# Designing a minibinder against a peptidyl-prolyl isomerase

The target was a peptidyl-prolyl cis-trans isomerase, an enzyme that speeds rotation about the peptide bond preceding proline. The site combined strands, loops and a short helical stretch, with aromatic side chains flanked by charged ones.

Target sequence: MAVLAANPNNPVVFFDVTIGGQEVGRMKIELFADVVPKTAENFRQFCTGEFRKDGVPIGYKGSTFHRWVIKDFMIQGGDFVNGDGTGVASIYRGPFADENFKLKHSAPGLLSMANSGPSTNGCQFFITCSKCDWLDGKHVVFGKIVDGLLVMRKIENVPTGPNNKPKLPVVISQCGEM

Starting binder, 66 residues in three helices: FSEEDEEQLAKLVVELWNAGNSEEMAAALKKIKKFFEERVDSSPDKEKVEERIAHVERLIKYLESQ

The two are predicted to dock like this:
Amino acid sequence: MAVLAANPNNPVVFFDVTIGGQEVGRMKIELFADVVPKTAENFRQFCTGEFRKDGVPIGYKGSTFHRWVIKDFMIQGGDFVNGDGTGVASIYRGPFADENFKLKHSAPGLLSMANSGPSTNGCQFFITCSKCDWLDGKHVVFGKIVDGLLVMRKIENVPTGPNNKPKLPVVISQCGEM
Amino acid sequence: FSEEDEEQLAKLVVELWNAGNSEEMAAALKKIKKFFEERVDSSPDKEKVEERIAHVERLIKYLESQ
Repeated sequence: MAVLAANPNNPVVFFDVTIGGQEVGRMKIELFADVVPKTAENFRQFCTGEFRKDGVPIGYKGSTFHRWVIKDFMIQGGDFVNGDGTGVASIYRGPFADENFKLKHSAPGLLSMANSGPSTNGCQFFITCSKCDWLDGKHVVFGKIVDGLLVMRKIENVPTGPNNKPKLPVVISQCGEM
Repeated sequence: FSEEDEEQLAKLVVELWNAGNSEEMAAALKKIKKFFEERVDSSPDKEKVEERIAHVERLIKYLESQ
């Protein structure tokens, strides 16, 4: 049974995830292209690997949930540039504007752009593990998990070191568009 | 919140993401908690601000237990 987007025109992408080399399942993610088309397209292209920088495909395949895994808050990933939370890339050549803040951090399982201040969106994102509406207006929400929330919960519960970095590698082993 | 308040909160959120460890993250969250505590009584939606305070407090306690 396929999980469909609430809006059938919105893309659905997937992450296949391993933890410590063990496959833990697939997350299917609706991207809200109907509300934030520029932000959604950036994420979609990094999922499919169709964007090239200097002739080389770049994107989320093989990248990790690299920095912040914090129970009851969020999990952060998408730094395929540096792997440590400092990387910035986009299909728009560097940081891009906060498209809008129409969507709120109202529930677990929402995807939102990580940033380092206003209009500094790139490739990094986080997935909410709980309602985080105190982040509303500060981060652009652009997607939601439509299937495989259990995979997110498994990542959320990975043992972490003193800086909330996972002790086991949490890898996006495959990704793409459904 | 006013535009000035939202800018202040935005700076505190940036401070949170710049934290290098759990201790620094908890300290940044304490500033965010204080921001909301100072404004809860004047808020048109006091219950929403109280929920935010409660969540931030749970995160502080979690990080301090690490």

Every structure and binding outcome described here came from a prediction model, and none was measured. Each candidate was made from the baseline, the best design up to that point, and compared with it.

## Helix 1 and its neighbours

The first candidate combined W17F, H55L and Q66N. In simulations of the complex, it was predicted to bind less favorably than the baseline. The binder's Trp17 had touched the target's Phe73, Met74, Leu135 and His139 and hydrogen-bonded to Arg67 and His139. Phe17 lay against the target's Phe126, Leu135 and His139 without those bonds. The binder's His55 had hydrogen-bonded to the target's Ser130, Trp134 and the backbone of Asp72 and Lys131, whereas leucine merely rested on Trp134. Binder position 66 remained peripheral. The lost polar contacts were a plausible cost, but no single edit could be blamed.

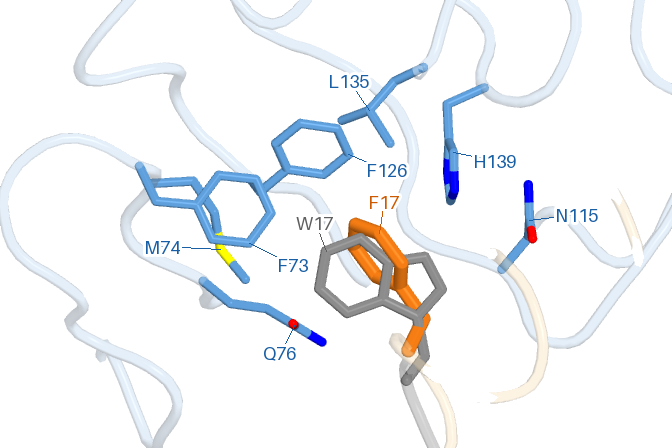
W17F is shown near the target's Phe73, Phe126, Leu135 and His139, with the old side chain gray, the new one orange and target residues blue. These views use one predicted model apiece and draw its polar contacts as dashes; a bond that most other predictions lack is treated as absent in the text.

The next edit was L9D, in helix 1. This variant was expected to bind more tightly than the baseline. The binder's Leu9 had leaned on the target's Lys138; aspartate kept that contact and added a salt bridge, while the binder's Glu6 lost its own bridge to the lysine. A carboxylate at position 9 was probably the better-placed partner for that positive charge. L9D was carried forward.

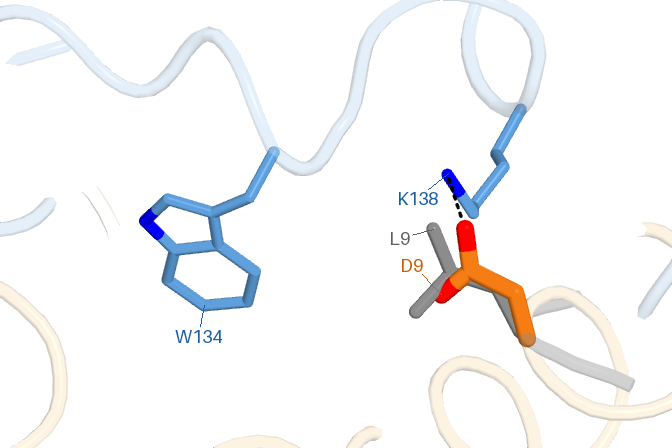
L9D is shown with the target's Trp134 and Lys138.

L16S was then paired with R52F. The predicted interaction was far weaker than the baseline's, and the model found no reliable bound arrangement. The binder's Leu16 and Arg52 had both touched the target's Trp134, and Arg52 had also formed a salt bridge and a backbone hydrogen bond with Asp133. Serine offered little nonpolar surface and phenylalanine was rigid and uncharged, so either might have disturbed this patch.

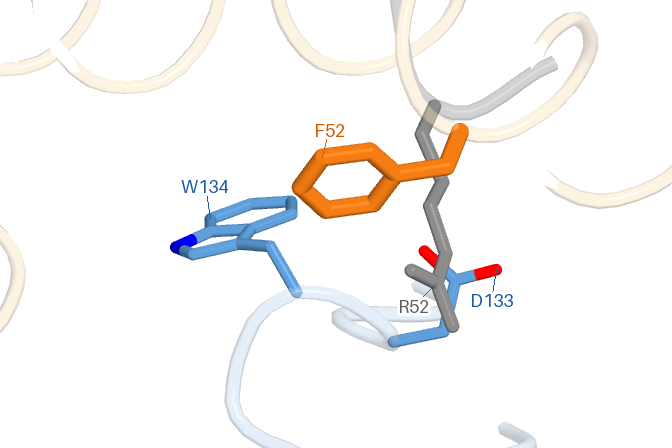
R52F is shown with the target's Asp133 and Trp134.

Another candidate carried D9E, G20A and R52Y. If tested, it would be expected to come out behind the baseline. The binder's Glu9 preserved the salt bridge to the target's Lys138, and Ala20, in a binder loop, only grazed the target's Trp68 and Asn163. Tyr52 still lay against the target's Asp133 and Trp134 but lacked arginine's polar bonds. These effects could not be separated.

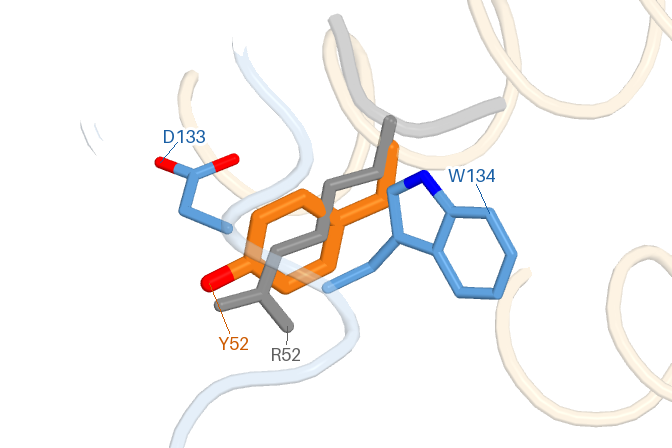
R52Y is shown with the target's Asp133 and Trp134.

D9W was tried alone. In simulations, its computed binding was less favorable than the baseline's. Tryptophan touched the target's Trp134 and Lys138 and hydrogen-bonded to the Trp134 backbone, while the salt bridge to Lys138 returned to the binder's Glu6. The added surface apparently did not make up for removing the charge at position 9.

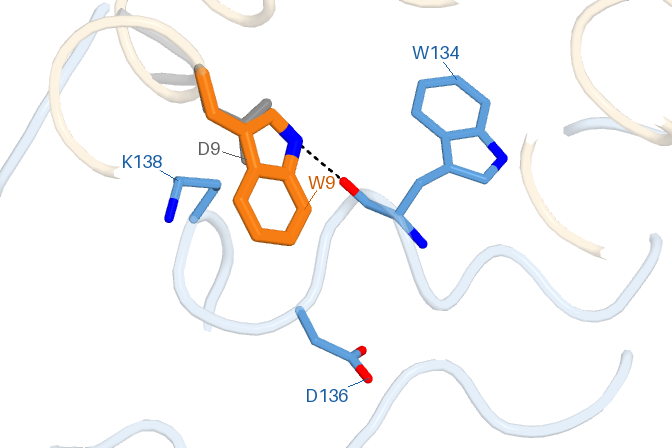
D9W is shown with the target's Trp134, Asp136 and Lys138.

W17F then came by itself. This variant was predicted to bind more tightly than the baseline. The smaller ring gave up the target's Trp68, Phe73 and Met74 and the hydrogen bond to His139, but reached Phe126 while still touching Leu135 and His139. The binder's Val14 and Asn18 also met the target's Gly117 and Ser116, suggesting that helix 1 had settled closer to that loop. W17F was kept. The first candidate's deficit now seemed more likely to have come from H55L or Q66N, although that candidate had also lacked L9D.

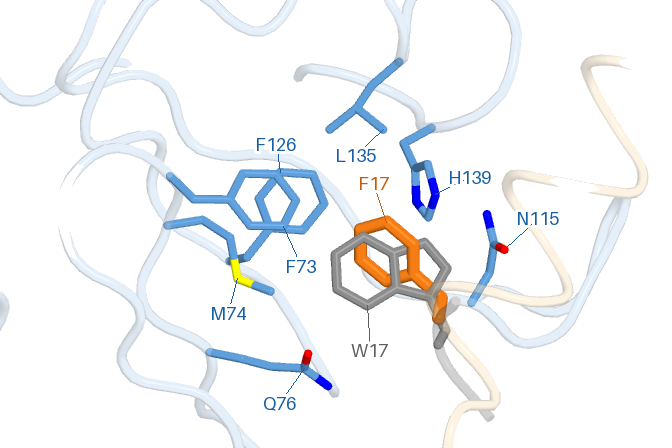
W17F is shown with the target's Phe73, Met74, Phe126, Leu135 and His139.

## Helices 2 and 3 around the target's Trp134

R52A and H55N were introduced together in helix 3. The modelled interaction lost a great deal of strength against the baseline, with no dependable placement of the binder. Both original side chains had touched the target's Trp134 and made polar bonds around it. Alanine removed most of one, and asparagine, though polar, lacked the ring of the other. Shrinking both probably left too little to hold the helix on the site.

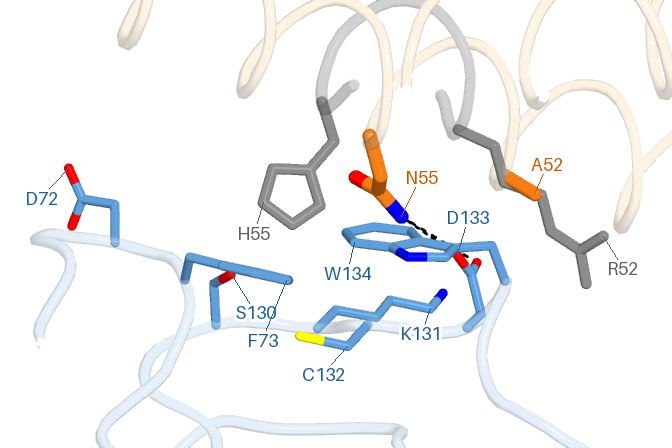
H55N and R52A are shown with the target's Asp72, Ser130, Lys131, Asp133 and Trp134.

The following candidate combined A26V in helix 2 with V49T in helix 3. In a test, it would be expected to finish ahead of the baseline. Neither position touched the target consistently, before or after. The binder's Ile32 gained contact with the target's Trp134, which might have reflected a shift within the helical bundle, but the contacts gave no firm explanation. Both edits were carried forward.

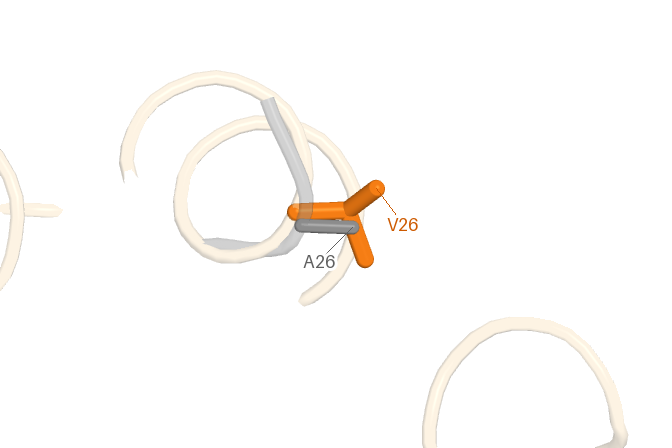
A26V is shown, with no target residue near enough to be drawn.

N21D and V56I came next. In simulations, this variant was predicted to bind about as favorably as the baseline. Binder position 21 only brushed the target's Asn163 with either side chain, and isoleucine at 56 rested on the target's Trp134 as valine had. The extra carbon brought no new partner, and neither edit was kept.

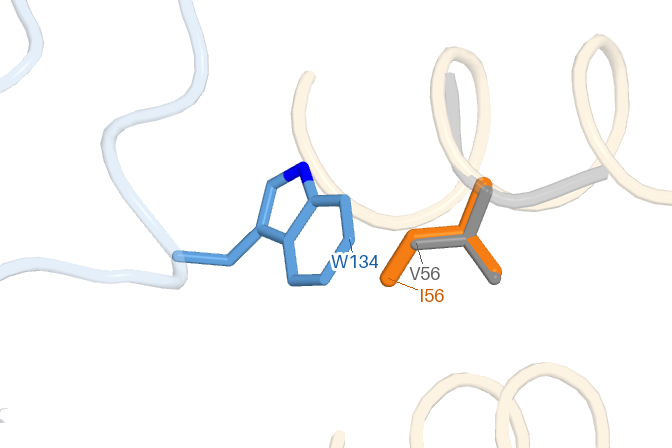
V56I is shown with the target's Trp134.

## The edge near the target's Ile70 and Asn164

M25L was combined with L63F. This variant was predicted to bind far less tightly than the baseline. The binder's Met25 had spanned the target's Trp68 and Ile70, but leucine reached only Trp68. Phe63 pressed on the target's Ile70 and Asn164, which Leu63 had scarcely reached. Elsewhere, the binder's Asn18 lost the target's Ser116, and its Leu29 lost Trp134. A branched side chain replacing flexible methionine, a bulky ring nearby, or both may have unseated the bundle.

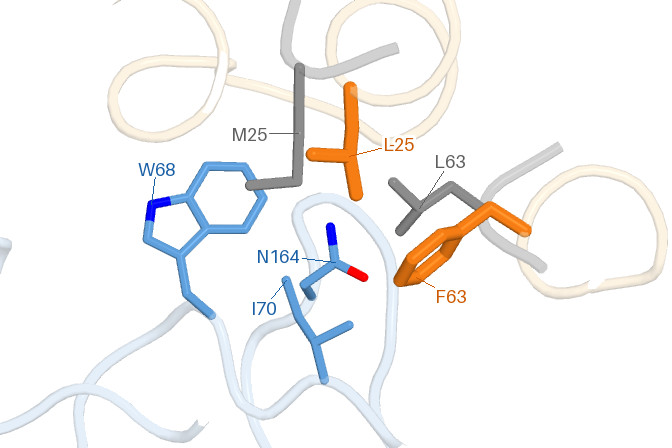
M25L and L63F are shown with the target's Trp68, Ile70 and Asn164.

Q66V changed the binder's last residue. The computed interaction lost strength against the baseline. Glutamine had only skimmed the target's Thr160, and valine only skimmed Asn164. Such marginal contacts did not explain the decline.

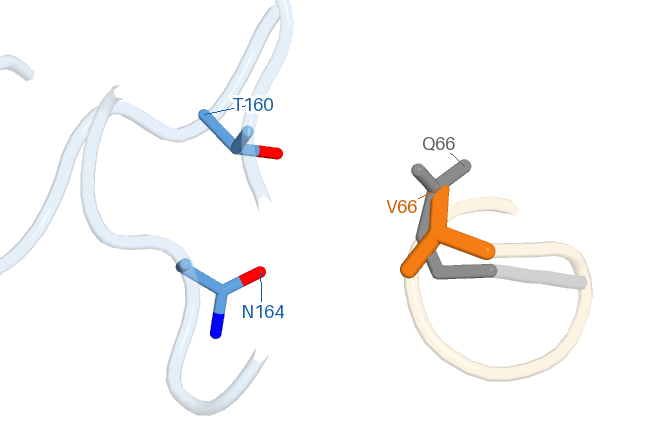
Q66V is shown with the target's Thr160 and Asn164.

## The target's Phe73, Asp133 and Trp134

One candidate joined L16W, F36A and R52K. If tested, it would be expected to fall far behind the baseline. Trp16 kept leucine's contacts with the target's Phe73 and Trp134 and added Met74. Ala36, however, no longer reached Trp134, and Lys52 touched Trp134 but lost the target's Asp133 despite its positive charge. The binder's Phe17 also left the target's Leu135, and its Ser22 and His55 lost hydrogen bonds to the target's Asn164 and Ser130. Bulk added on one side of Trp134 and removed on another may have shifted the whole fit.

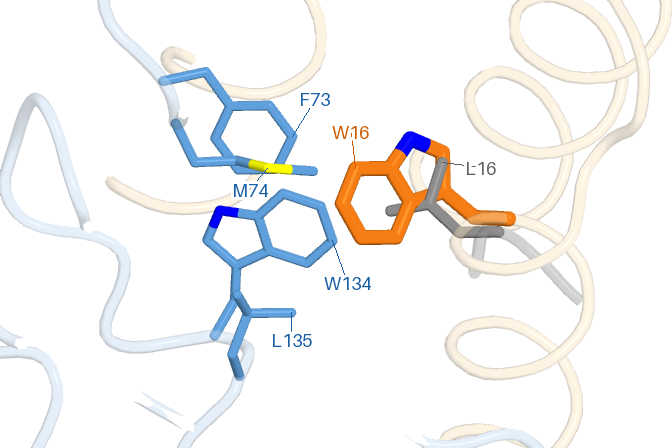
L16W is shown with the target's Phe73, Met74, Trp134 and Leu135.

L16F, F17W and Q66E followed. In simulations, this variant's predicted binding was far less favorable than the baseline's. Phe16 added the target's Trp68 to its contacts, Trp17 regained its earlier partners while losing Phe126, and Glu66 stayed peripheral. The binder's Val14 and Asn18 lost the target's Gly117 and Ser116, its Met25 lost Ile70, and its Glu51 came close to the like-charged Asp133 of the target. Two enlarged neighbours may have crowded helix 1, consistent with the earlier preference for Phe17.

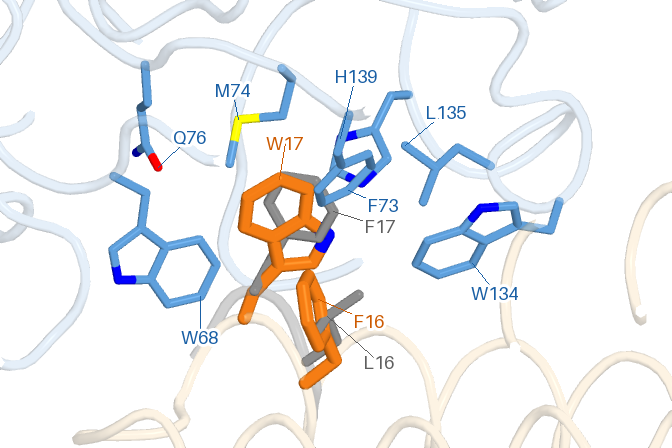
F17W and L16F are shown with the target's Trp68, Phe73, Met74, Trp134, Leu135 and His139.

L29R was a single edit in helix 2. This variant was expected to bind far less tightly than the baseline, and no credible bound structure emerged. The binder's Leu29 had rested against the target's Trp134. A long, charged side chain was probably hard to accommodate in these nonpolar surroundings, and might also have disturbed the binder's own core.

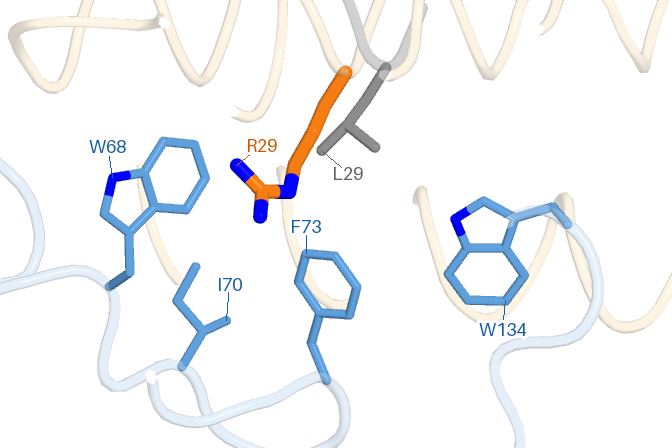
L29R is shown with the target's Trp68, Ile70, Phe73 and Trp134.

R52I was also tried alone. The predicted interaction kept roughly the strength of the baseline's. Isoleucine lost both the salt bridge and the backbone hydrogen bond to the target's Asp133, but still lay against Asp133 and Trp134, and the binder's Lys48 moved against Asp133. Arginine's charge therefore appeared dispensable when a suitable aliphatic side chain filled the space, so its loss alone was an unlikely explanation for the earlier declines. The baseline was unchanged.

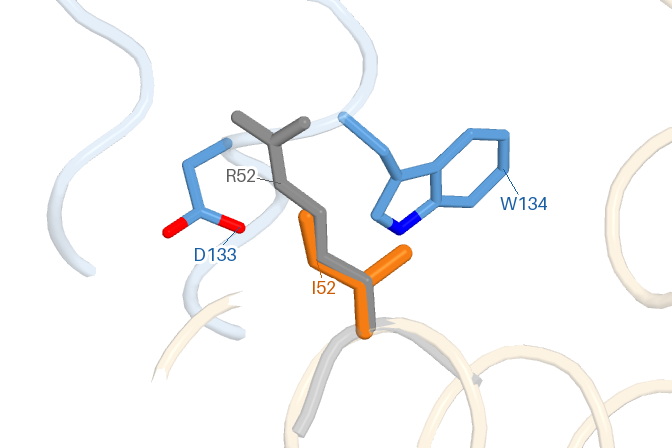
R52I is shown with the target's Asp133 and Trp134.

R52I was then combined with K48Q and L59I. In a test, this candidate would be expected to come out ahead of the baseline. The binder's Gln48 hydrogen-bonded to the target's Asp133, which lysine had hardly touched, while Ile52 lay against Asp133 and Trp134. Ile59 kept the target's Phe73 and Trp134 but left Asp72, and the binder's Asn18 gained a hydrogen bond to the backbone of the target's Ser116. Since R52I alone had been neutral, the gain probably involved K48Q, L59I or their interplay with it. All three were kept.

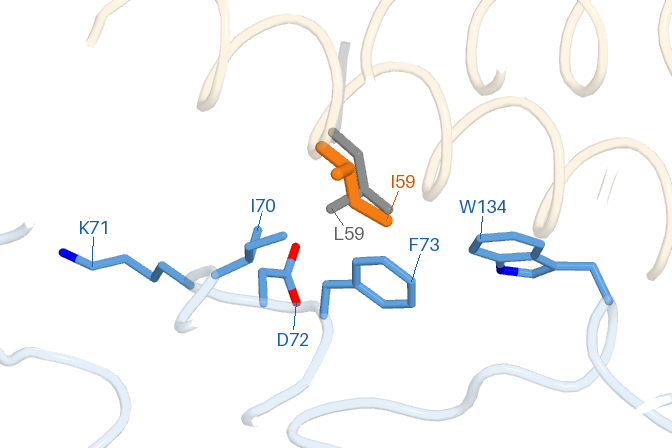
L59I is shown with the target's Ile70, Lys71, Asp72, Phe73 and Trp134.

## The whole interface

That candidate was the best overall. It carried L9D, W17F, A26V, K48Q, V49T, R52I and L59I, had a confidently modelled interface, and was predicted to bind far better than the starting design.

Final sequence: FSEEDEEQDAKLVVELFNAGNSEEMVAALKKIKKFFEERVDSSPDKEQTEEIIAHVERIIKYLESQ

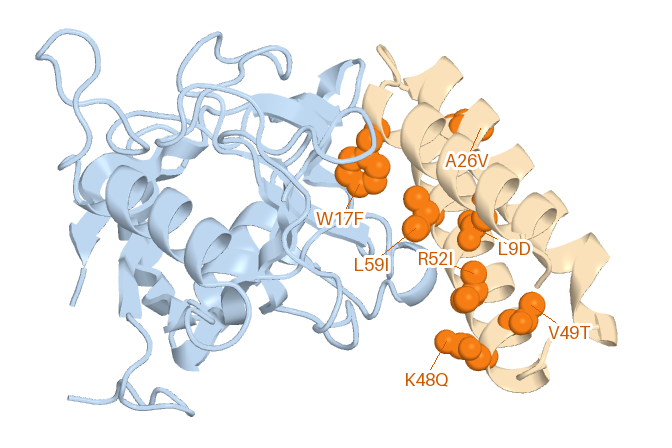
The final complex is shown with the target pale blue, the binder pale orange and side chains that differ from the start as orange spheres.

The predictions favored a nonpolar cradle for the target's Trp134, built from the binder's Leu16, Leu29, Ile32, Phe36, Ile52, Val56 and Ile59. Arginine served about as well as isoleucine at binder position 52. At 17, they preferred phenylalanine to tryptophan against the target's Phe126, Leu135 and His139. The best design also retained Met25 across the target's Trp68 and Ile70.

Around this core, the predictions favored well-placed polar partners, most clearly the binder's Asp9 for the target's Lys138. The best design also paired its Gln48 with the target's Asp133, and its His55 with Trp134 and the backbone of Asp72 and Lys131. Its Glu51 and Arg58 formed salt bridges to the target's Lys131 and Asp72, although neither was varied.

The predictions argued against arginine at binder position 29, tryptophan at 9 and valine at 66. With less certainty, because the edits came in groups, they also disfavored replacing Leu16, Met25, Phe36 or His55, and placing an aromatic ring at 52 or 63.